Side-chain replacements in a nanobody modelled against a putative antidote protein

The starting design was a 120-residue nanobody, numbered here sequentially along the chain. It sat against a largely helical surface of its target, a putative addiction module antidote protein from Bdellovibrionales.

Target sequence: MAKGAEFKKYLSNKLLDPKFAAEYIVSAIEENDSDFLNQALGDVVKAHGIADLAEETGIARQAIYAMTSKKGNPTLQNINKILNAIGLEITIKAKKSAS

Starting nanobody: DVQLVESGGGLVQPGGSLRLSCAASGDIRGVIDMGWYRQAPGKQRELVATITSGGSITYADSVKGRFTISRDNAKNTVYLQMNSLRPEDTAVYYCNAFIRRSGRMPFAYWGQGTLVTVSS

The nanobody's F98, in CDR3, lay against the target's F7, Y10, L11, K14, F20 and Y24, with I32 of CDR1 alongside. CDR2 ran past target D17, K19 and E23, while framework residues Y37 and W110 met target Y10. All structures, and every reported gain, loss or lack of change, were computational estimates rather than measurements. Each round altered the template, the best design up to that point.

1. The first round made G54→L/F98→W. G54, in CDR2, had grazed target E23, and F98 had occupied the hydrophobic patch. Predicted binding was weaker. L54 packed against E23 and W98 hydrogen-bonded to target Y10, but W98 lost target Y24, suggesting that the larger ring fitted less well.

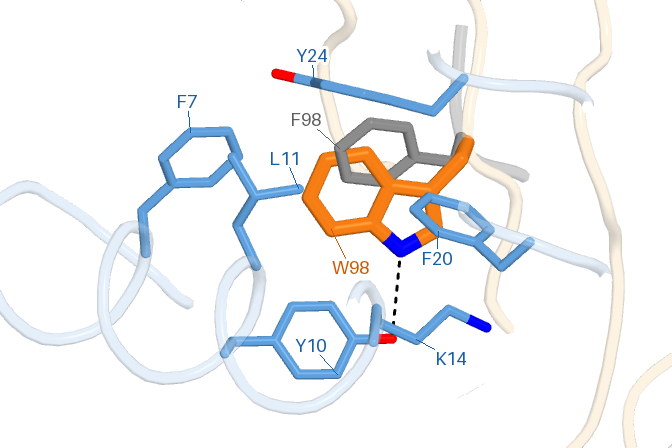
F98→W beside target F7, Y10, F20 and Y24, with the old side chain gray, the new one orange and target residues blue. These views use one predicted model apiece and draw its polar contacts as dashes; the discussion ignores those that don't recur across predictions.

2. Next came I32→T/G54→F/S102→D. I32 had rested on target F20, E23, Y24 and S27, G54 had brushed E23, and S102 in CDR3 had hydrogen-bonded to target E31. The variant ranked far lower and could not be placed confidently. Lost hydrophobic surface, crowding or repulsion between D102 and E31 could each have contributed.

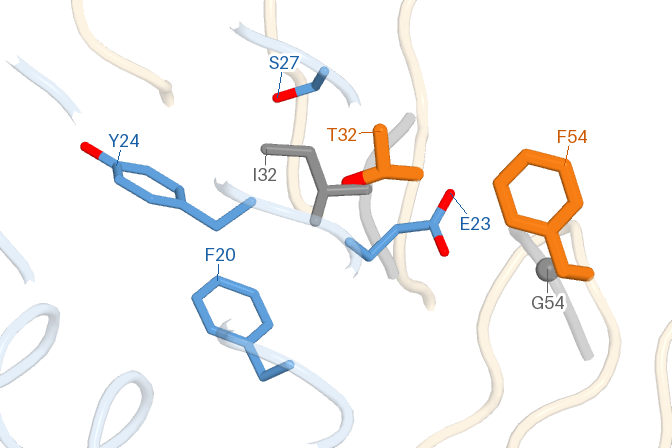
I32→T/G54→F, laid onto the template's pose, near target F20, E23, Y24 and S27.

3. T52→N/F98→L altered a CDR2 residue lying against target E23 and the central aromatic ring. Predicted binding was much weaker, with no reliable pose. Leucine may have been too small to span the patch, although N52 could have shared responsibility.

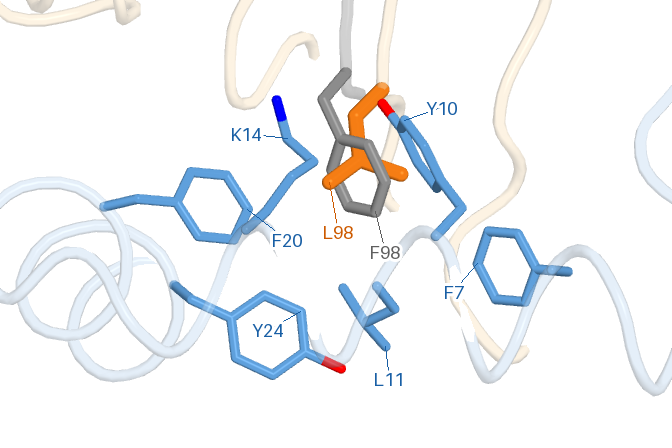
F98→L among target F7, Y10, L11, F20 and Y24.

4. In CDR3, S102→T/F107→H replaced the hydrogen-bond partner of target E31 and a ring at the fringe of target F7. The ranking was essentially unchanged, and the template was retained. T102 only skimmed E31 and H107 made no lasting contact, so both original contacts seemed dispensable.

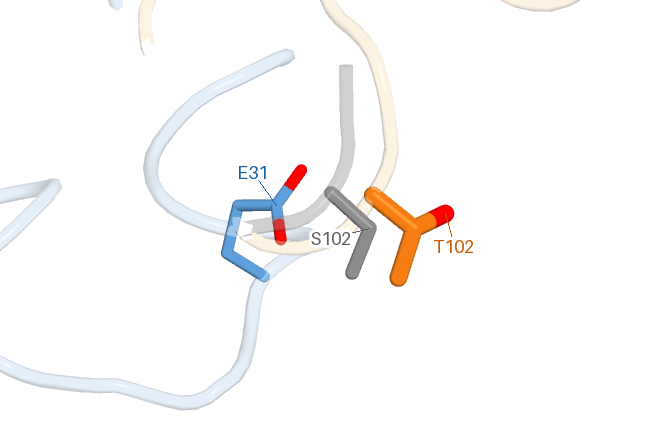
S102→T next to target E31.

5. T50→D/R101→N changed residues in marginal contact with the target, T50 in CDR2 near K14 and R101 in CDR3 near E31. This variant ranked higher and became the template. D50 formed a salt bridge with K14, and the nanobody's R100 gained one with target E30. These charge pairs plausibly outweighed lost hydrogen bonds to target K14, D17 and K19.

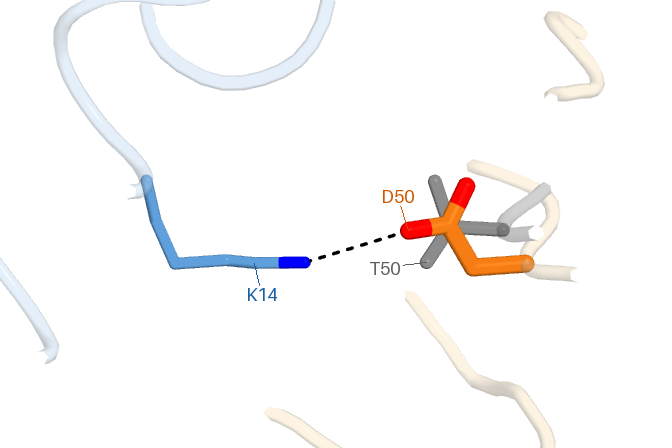
T50→D next to target K14.

6. I32→P/F98→M/P106→T replaced both main hydrophobic residues, along with a CDR3 proline resting on target Y24. Predicted binding became far weaker, and the model found no dependable placement. The combination probably removed too much of the surface that matched the target's aromatic rings.

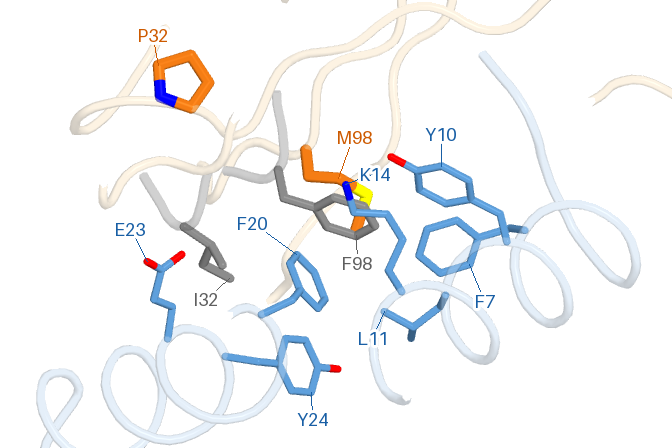
F98→M/I32→P facing target F7, Y10, F20 and Y24.

7. With I32→F/G103→T, the changes fell on the isoleucine covering target F20 and Y24 and on a CDR3 glycine just reaching target E31 and F36. The design ranked much lower, its pose uncertain. Phenylalanine preserved hydrophobicity, so shape may have mattered at position 32, or the loop may have needed its glycine.

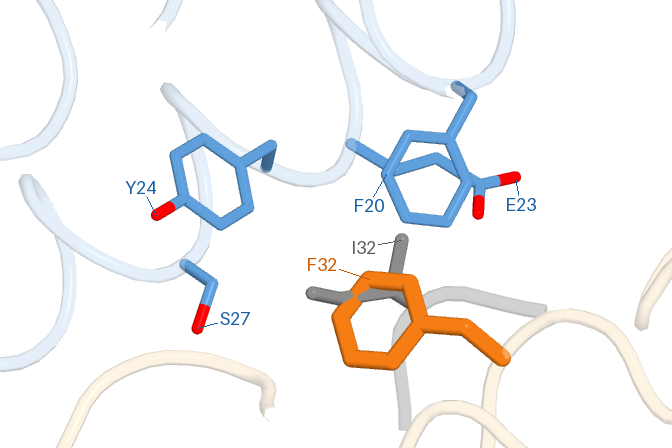
I32→F near target F20, E23, Y24 and S27.

8. D33→W/D50→E/R100→Q involved both aspartates paired with target K14, in CDR1 and CDR2, and the CDR3 arginine bonded to target S27, E30 and E31. Weaker binding was predicted. E50 kept its salt bridge, but W33 only packed on target F20 and Q100 only on E31. The lost charge pairs were a likely cause.

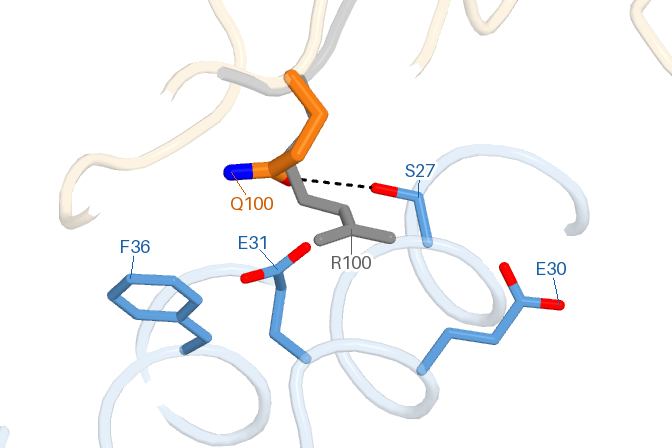
R100→Q beside target S27, E30 and E31.

9. In CDR2, D50→T/S53→R exchanged the aspartate paired with target K14 and a serine hydrogen-bonded to target E23. Predicted binding was stronger, and this design took over as the template. R53 bridged E23 and target E30, while the hydrogen bonds to K14, D17 and K19 returned. A long, positive side chain apparently suited these acids, which lay on the same helix face.

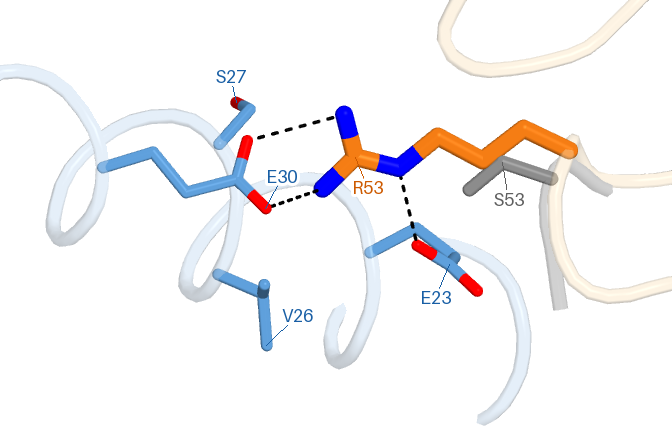
S53→R near target E23, S27 and E30.

10. N101→R/P106→V changed a residue at the edge of target E31 and the proline against target Y24. The variant ranked about level with the template and was not adopted. V106 kept the Y24 contact and R101 found no steady partner, while gains and losses elsewhere appeared to cancel.

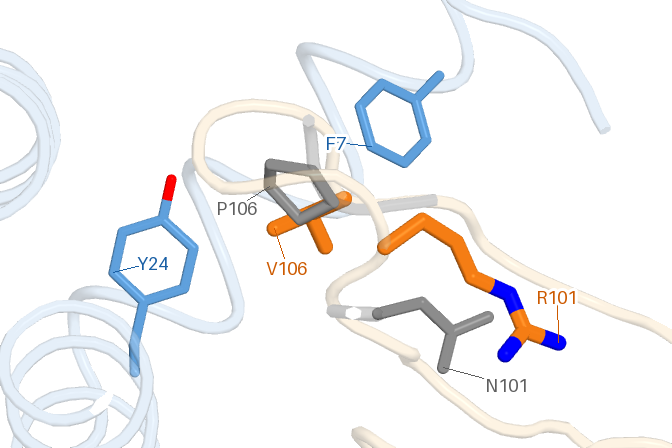
P106→V/N101→R, with target F7 and Y24.

11. D33→S/R53→S/R104→G replaced the partner of target K14, the partner of target E23 and E30, and a CDR3 arginine grazing target F36. It ranked far below the template. S33 still touched target F20 and S53 hydrogen-bonded to E23, but neutral serines could not supply the salt bridges, which probably explained the drop.

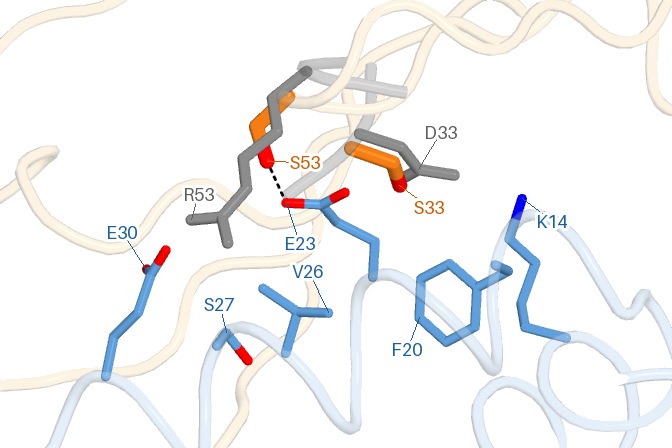
R53→S/D33→S beside target K14, F20, E23 and E30.

12. R53→T/I57→L/S102→R altered the arginine bridging target E23 and E30, a CDR2 residue whose backbone bonded to target K19, and a serine now only skirting target E31. Predicted binding weakened. L57 preserved the backbone bond and R102 remained peripheral, whereas T53 scarcely reached E23, pointing to position 53 as the likely cause.

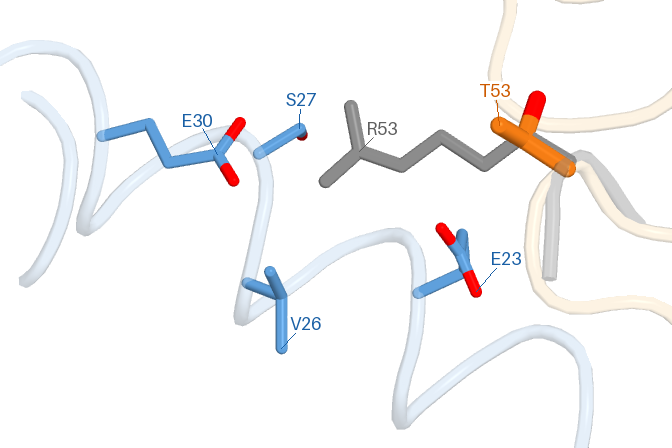
R53→T near target E23, S27 and E30.

13. D33→S/M105→K changed the aspartate paired with target K14 and a CDR3 methionine lightly touching target Q39. The result ranked lower. K105 had no stable contact, and K14 lost both its salt bridge and its hydrogen bond from the nanobody's Y37. The aspartate may have held that lysine in position.

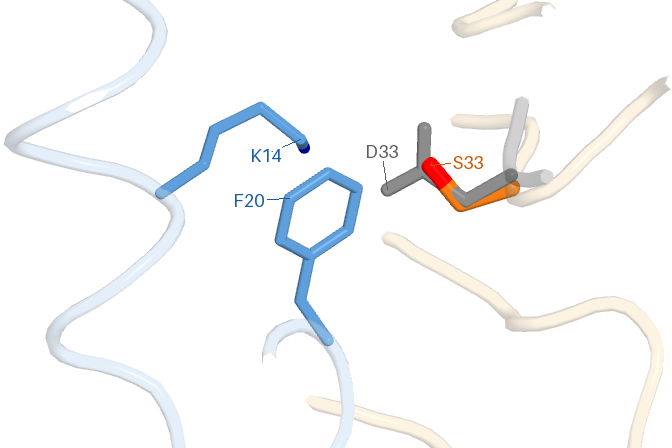
D33→S beside target K14 and F20.

14. The pair D33→S/R53→S revisited the partners of target K14, E23 and E30, this time leaving R104 intact. Predicted binding was far weaker. The salt bridges disappeared as in round 11, so that earlier decline had not required G104. The drop exceeded that of round 13, consistent with a separate contribution from R53.

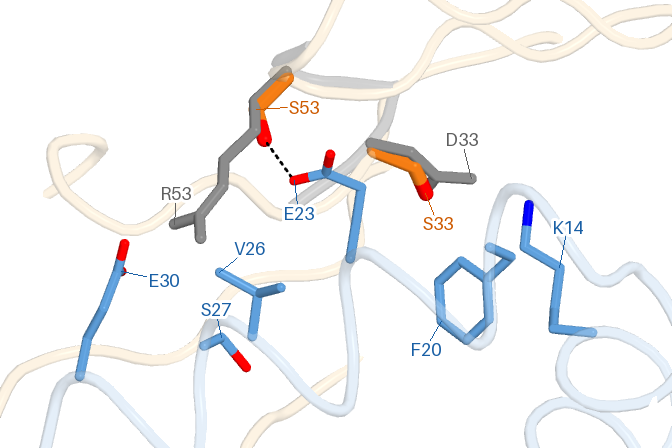
R53→S/D33→S, with target K14, F20, E23 and E30.

15. N101→R/R104→G/P106→V combined changes at residues grazing target E31 and F36 with one at the proline on target Y24. The design ranked higher and became the template. V106 now packed on target F7 as well as Y24. Only G104 distinguished this variant from round 10. It made little contact itself, but its flexibility may have let CDR3 settle more closely.

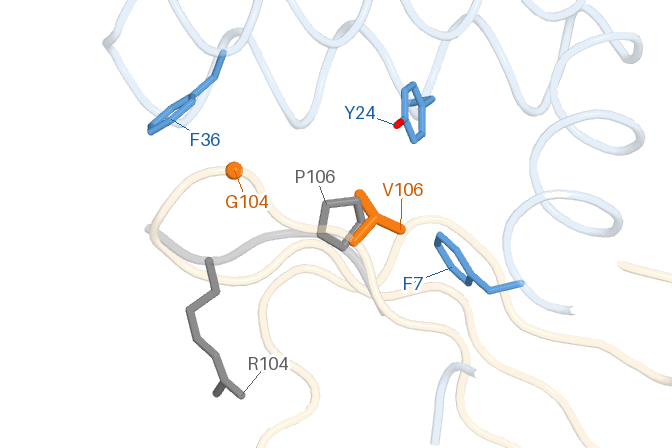
P106→V/R104→G near target F7, Y24 and F36.

16. I32→N/R53→Y replaced the isoleucine on target F20, E23 and Y24 and the arginine paired with target E23 and E30. Much weaker binding was predicted, and no trustworthy pose emerged. A polar group facing aromatic rings and the loss of positive charge were both plausible causes.

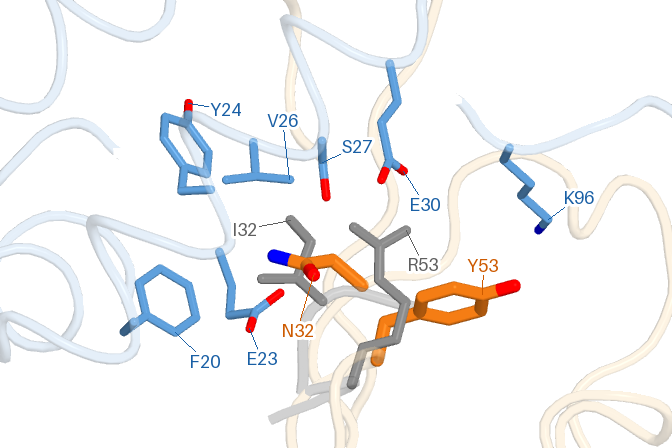
I32→N/R53→Y near target F20, E23, Y24 and E30.

The best design overall came from round 15. It ranked far higher than the start, with a confidently modelled interface, and its net changes were S53→R/R104→G/P106→V.

Final nanobody: DVQLVESGGGLVQPGGSLRLSCAASGDIRGVIDMGWYRQAPGKQRELVATITRGGSITYADSVKGRFTISRDNAKNTVYLQMNSLRPEDTAVYYCNAFIRRSGGMVFAYWGQGTLVTVSS

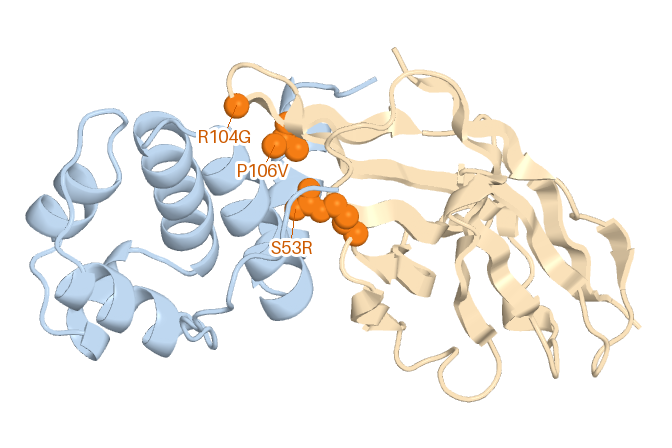
The final complex, with the target pale blue, the nanobody pale orange and side chains that differ from the start as orange spheres.

The predictions favored a closely fitted hydrophobic center flanked by complementary charges. On the nanobody, F98 and I32 covered the patch formed by target F7, Y10, L11, F20 and Y24, supported by V106 and the framework. Target K14 called for an acid at nanobody position 33, and target E23 and E30 for arginine at 53. The nanobody's R100 added hydrogen bonds to target Y24 and S27, and glycine at 104 helped in the company of R101 and V106. The changes to avoid were neutral replacements at 33, 53 or 100 and changes of size or polarity at 32 or 98, although each of these had been tried only alongside other replacements.